Reading a minibinder interface, mutant by mutant

The starting design is a 79-residue helical minibinder that rests its second and third helices against a bacterial lasso peptide biosynthesis B2 protein. All structures and binding effects described here are computed, and none has been measured.

Target: MVVRPWFVTAFGAVALARWSLRFGGFRRTLRWARWYGDRVAGRATRGVPDRIARGVAVAAAFFPGRAICLEQSVALYLLLRRWGHPATLRVGVQPYPFLAHAWVELDGAPLLENDDDMVKFVAFPEAFA

Starting design: MSKKEKKQAKKQEKLKKLLEELKRAKEEAKASGGASDKSIKRMYKLALEILEILFEFDLEMTEEDLDLLVSTIKQLGKQ

A model of the two together, with the target as the first chain:
Amino acid sequence: MVVRPWFVTAFGAVALARWSLRFGGFRRTLRWARWYGDRVAGRATRGVPDRIARGVAVAAAFFPGRAICLEQSVALYLLLRRWGHPATLRVGVQPYPFLAHAWVELDGAPLLENDDDMVKFVAFPEAFA
Amino acid sequence: MSKKEKKQAKKQEKLKKLLEELKRAKEEAKASGGASDKSIKRMYKLALEILEILFEFDLEMTEEDLDLLVSTIKQLGKQ
């Protein structure tokens, strides 16, 4: 099996997200990630979003911890934006049963999530991140 | 006892304080006849601090606390 160059980048993105969340905190991580996404906006698209998302999920399996969905979502958002996809990073809550969750949307739809499940979440407005 | 149990107890207390501050912030904004930019940013900051704790710890929330958080998020989306 040959390690693809972009998989190493996915591993690095997850590590960066974990480090930023641990030392910079939740709010600062969301703010700089979105700042980066805006800065690189307009790049030519590269890669297939679902494959990028799977690569992030595989890379994240090497990083145990409770905040896995948040770390994966930040990493996925960064890579999708880096490669020209106009993704958005969302955080929110499902009120019943209660669940705090983070996810990435592309073209108005969540990646790697069931659309029916995501209707249950109340998402924080992106403008205030 | 354990460091984990102490940290969870401190976070439960902090969660309770943040929810009380959020409730007060919403009541103050309602009493002043609307949401100023300052009050919106304060409510948003409080809601995010609450969410951060809930990502890291399995803490208790009453239905009233959950309703407060959800209604705040919905209100912020309208602004």

From binder helix 2, Y44, A47, L48 and L51 gather around target F124, while E52 and F55 meet target F26. From helix 3, L66 lies against target F98, and I73 against target V93, V122 and F124. Each mutant is made from, and compared with, the best design so far, called the working design.

Q: Binder A47, in helix 2, sits against target F124. What does A47F do?

A: It is predicted to be damaging, and the mutant has no reliable placement on the target. A phenyl ring may be too large for a spot that held a methyl group.

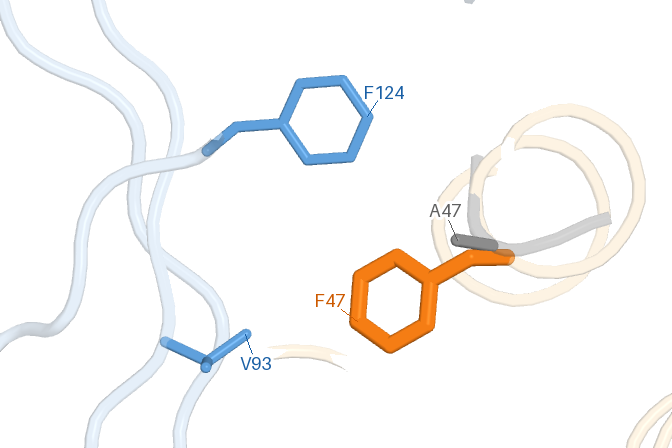
A47F near target V93 and F124, with the old side chain gray, the new one orange and target residues blue. In every panel, a dashed line is a polar contact in that particular model; some don't hold up in repeat predictions, and the text doesn't count them.

Q: Binder M61, in a loop, only grazes target F98. How does M61Q fare?

A: It scores about level with the working design. Glutamine makes no lasting contact, and binder L48 loses target F26. The methionine probably contributes little at this stage.

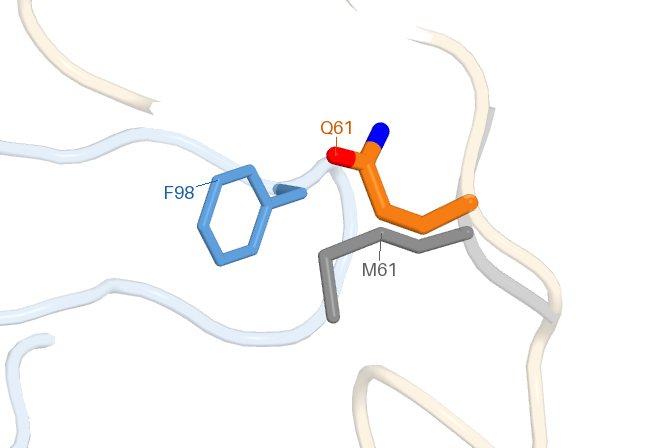
M61Q beside target F98.

Q: What if binder A47, against target F124, grows by a smaller step, as A47V?

A: The mutation is predicted to be tolerated, without a gain. Valine still meets F124, while binder Y44 trades target P125 and F128 for E126. The extra bulk seems to rearrange contacts without improving them.

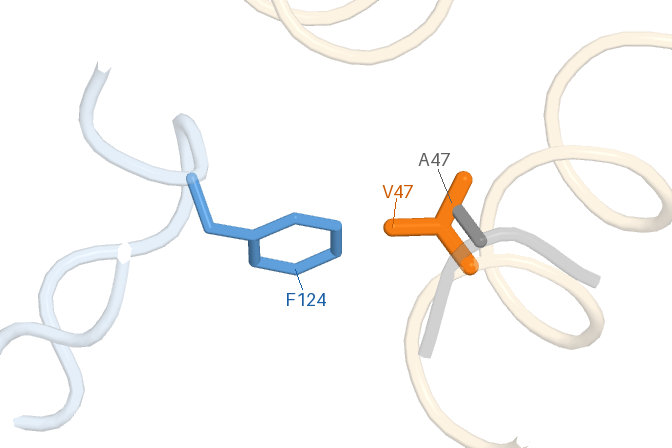
A47V beside target F124.

Q: Binder F57, another loop residue, brushes target R66. Does F57V matter?

A: The computed effect is neutral. Valine has no steady partner, and binder M61 settles on target F98. The ring was apparently peripheral.

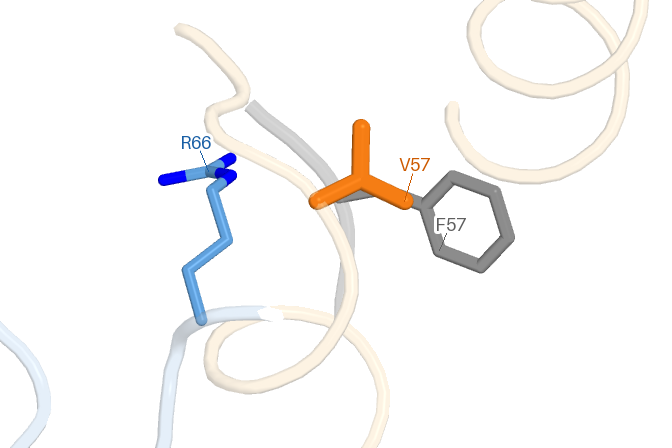
F57V near target R66.

Q: Binder Y44 covers target F124, P125, F128 and A129, hydrogen-bonding to the backbone of the latter two. Binder L48 touches target F26, R27 and F124, and I73 touches target V93, V122 and F124. What follows from Y44W, L48D and I73Y together?

A: The trio is predicted to destabilize the complex, and no dependable pose emerges. Larger rings could crowd F124, and a carboxylate suits an oily surface poorly, but no single mutation can be blamed.

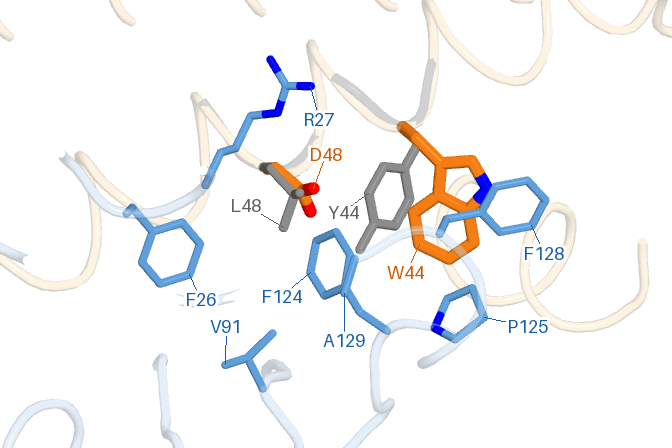
Y44W and L48D, laid onto the earlier design's pose, with target F26, R27, F124 and F128 among the residues drawn.

Q: Binder E52, in helix 2, leans on target F26 and hydrogen-bonds to its backbone. How about E52M?

A: This is computed to be unfavorable, with an uncertain binding pose. Methionine cannot replace the carboxylate as a strong hydrogen-bond acceptor, which may explain the loss.

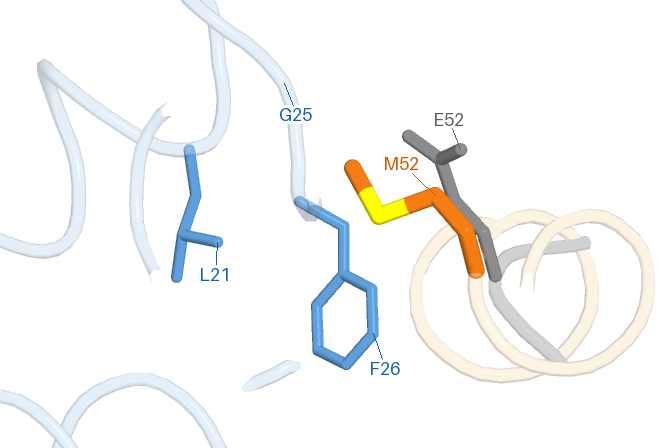
E52M near target L21, G25 and F26.

Q: Binder Q79, at the chain's end, makes glancing contact with target F128. What does Q79E bring?

A: It scores much like the working design, although its pose is too uncertain to say what the new charge does.

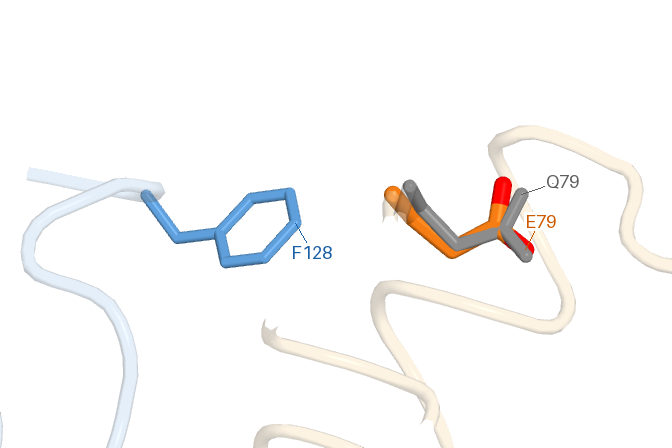
Q79E near target F128.

Q: Binder E56, in helix 2, just reaches target R66. What happens with E56A?

A: Little change is predicted. Alanine also skims R66, and binder F55 adds target A102, so the acid seems dispensable in this arrangement. The working design is still the starting one.

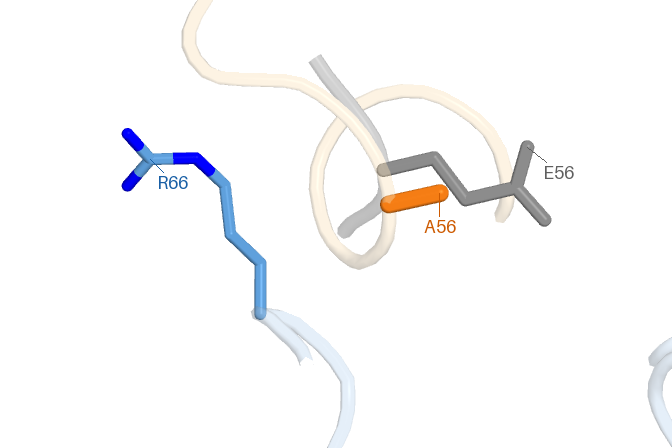
E56A near target R66.

Q: Binder L69, in helix 3, lightly touches target V93. How does L69V compare?

A: It is predicted to be tolerated but no better, and is not kept. Valine grazes target F98 instead, exchanging one marginal contact for another.

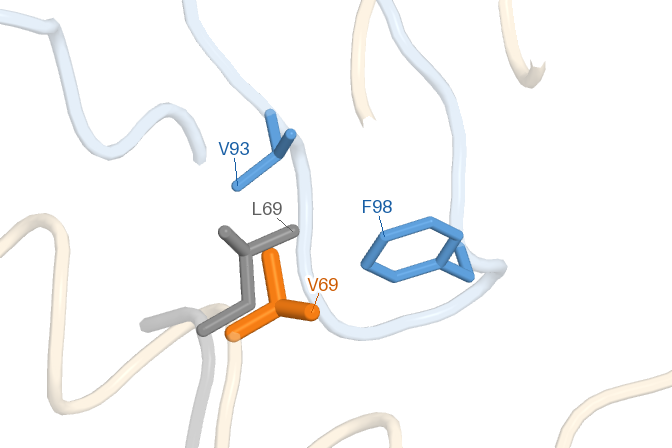
L69V with target V93 and F98.

Q: Binder L66, in helix 3, lies against target F98. What comes of L66Q?

A: It scores far above the working design and takes its place. Glutamine keeps the F98 contact, binder M61 joins it there, and binder F55 gains target A102. A polar amide may suit this loop edge better than leucine, though these modest contact changes hardly explain so large a gain.

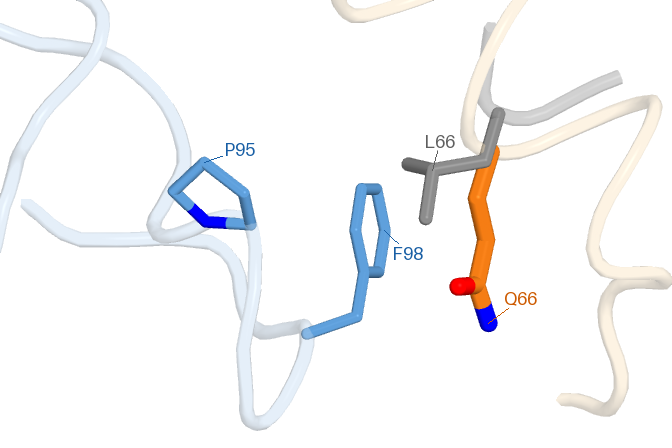
L66Q with target P95 and F98.

Q: Binder Y44 now rests on target F124, P125 and F128, with a hydrogen bond to the F128 backbone. Binder V70 skims target V93, F98 and V122, and I73 sits on target V93, V122 and F124. What do Y44R, V70A and I73M do together?

A: The combination is computed to be unfavorable. R44 keeps F124 and forms a salt bridge with target E126, but gives up P125 and F128. A70 remains marginal, M73 adds target A123, and binder I40 and A47 lose their contacts. The new ion pair may not repay the lost packing, though the three effects cannot be separated.

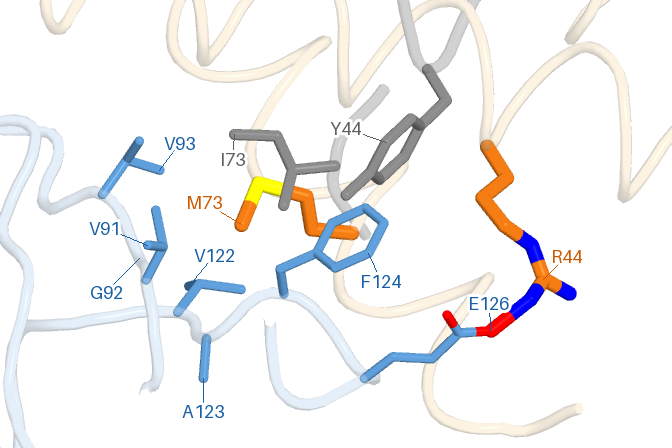
I73M and Y44R with target V93, V122, A123, F124 and E126 among the residues drawn.

Q: Binder A47 still touches target F124. How does A47V behave alongside Q66?

A: This time it is predicted to be damaging. Valine retains F124, but binder I40 and Y44 both lose target F128, despite gains elsewhere. Added bulk may disturb this end of helix 2, and tolerance in one design need not transfer to the next.

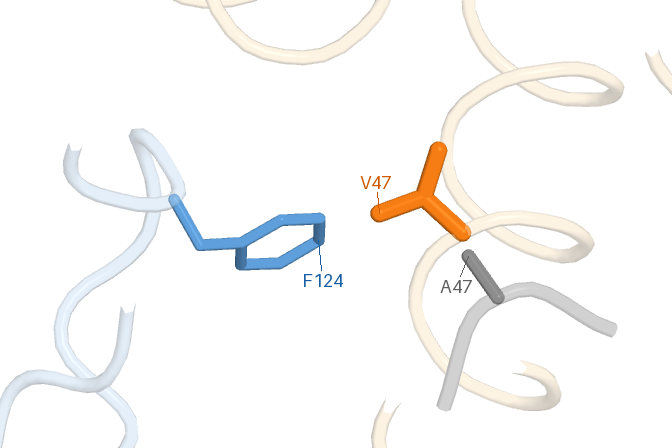
A47V against target F124.

Q: Binder Q66 lies against target F98. What is the effect of Q66M?

A: The mutant scores far below the working design. Methionine still meets F98, as does binder L69, while binder I40 loses target F128. Leucine and methionine both touch F98 and both trail glutamine, suggesting that polarity matters here in a way the contacts do not reveal.

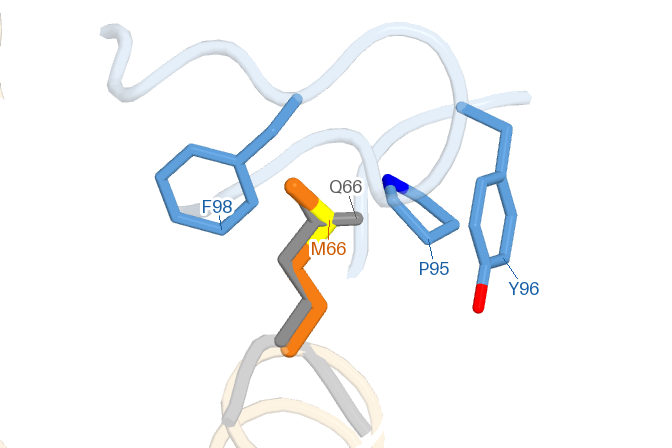
Q66M with target P95, Y96 and F98.

Q: Binder L48, in helix 2, touches target F26, R27 and F124. Where does L48R lead?

A: It is predicted to stabilize the complex and enters the working design. Arginine lies along F124 and F128 and hydrogen-bonds to the F128 backbone. Binder E49 forms a salt bridge with target R27, and binder K45 no longer sits near that like charge. Binder L51 gains F128 as I40 and Y44 release it. Arginine's long stem and polar tip plausibly offer enough to offset its closeness to positively charged target R34.

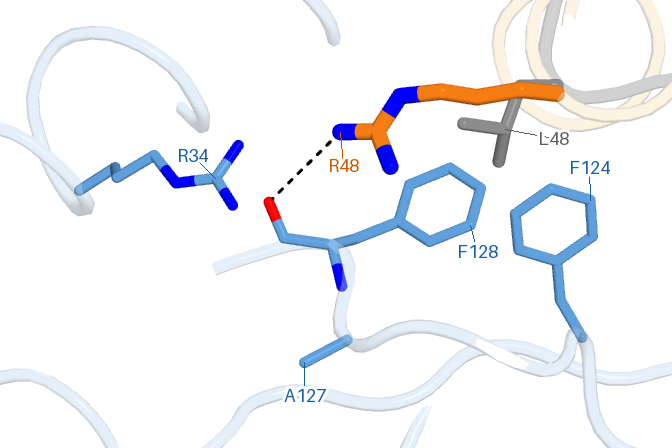
L48R, with the old binder laid onto the new pose, near target R34, F124, A127 and F128.

Q: Binder F55 contacts target F26, L70, V91, A100, H101 and A102. Binder E56 now touches target F26 and hydrogen-bonds to its backbone, while G77, in helix 3, grazes target P125. What about F55M, E56D and G77Q together?

A: The set is predicted to be advantageous, and all three are carried forward. M55 keeps the same pocket partners, D56 keeps the hydrogen bond and adds target G25, and Q77 hydrogen-bonds to the backbone of target A123. Binder E52 also gains target R27. A flexible pocket residue, a shorter acid and an extra polar anchor could each help, but the credit belongs to the group.

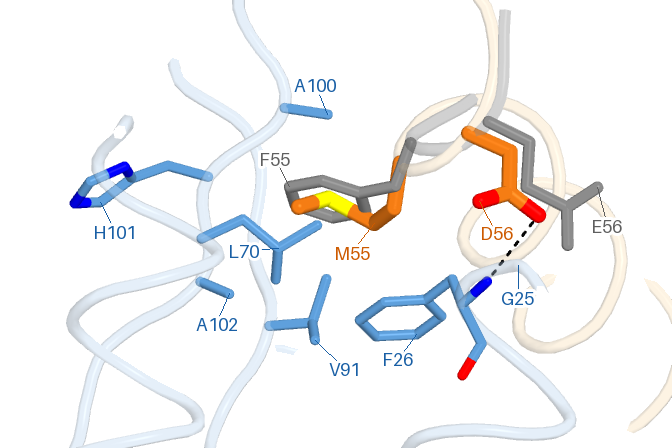
F55M and E56D with target G25, F26, L70, V91, A100, H101 and A102.

Q: Binder R48 holds target F124 and F128, D56 meets target G25 and F26, and L76, in helix 3, touches target P125. How do R48P, D56E and L76F fare?

A: They are computed to be strongly unfavorable. P48 touches target F26 and F128 but lacks arginine's hydrogen bond, and E56 has no steady contact. F76 adds target F124, while binder Y44 loses target P125 and E126. Proline distorting helix 2 is a likely cause, though it is not tested alone.

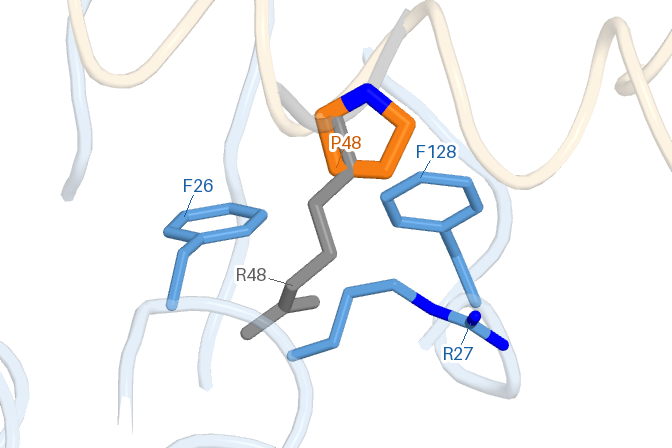
R48P, with the old binder laid onto the new pose, near target F26, R27 and F128.

The best design overall carries L48R, F55M, E56D, L66Q and G77Q. It scores far above the start, and its interface is predicted with confidence.

Final design: MSKKEKKQAKKQEKLKKLLEELKRAKEEAKASGGASDKSIKRMYKLAREILEILMDFDLEMTEEDQDLLVSTIKQLQKQ

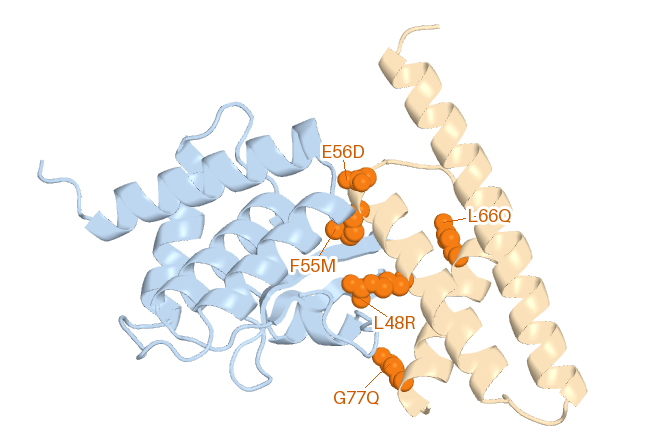
The final complex, with the target pale blue, the binder pale orange and side chains that differ from the start as orange spheres.

The predictions favor a hydrophobic core edged with polar anchors. In binder helix 2, Y44, a small A47 and L51 surround target F124, and M55 occupies the pocket running from target F26 and L70 to the strand residues V91 and A100 to A102. Binder I73 covers target V93 and V122. Around target F98, binder L54, M61, L69 and V70 supply nonpolar contact, while position 66 does best with glutamine, the largest single gain.

At the edges, the predictions favor side chains that reach the target's backbone: binder R48 to F128 and, as part of a jointly tested set, D56 to F26 and Q77 to A123. They also favor keeping glutamate at binder position 52. They weigh against added bulk at 47, methionine at 52 and leucine or methionine at 66. Aspartate or proline at 48 and replacements for Y44 or I73 look risky too, although these appear only in combinations.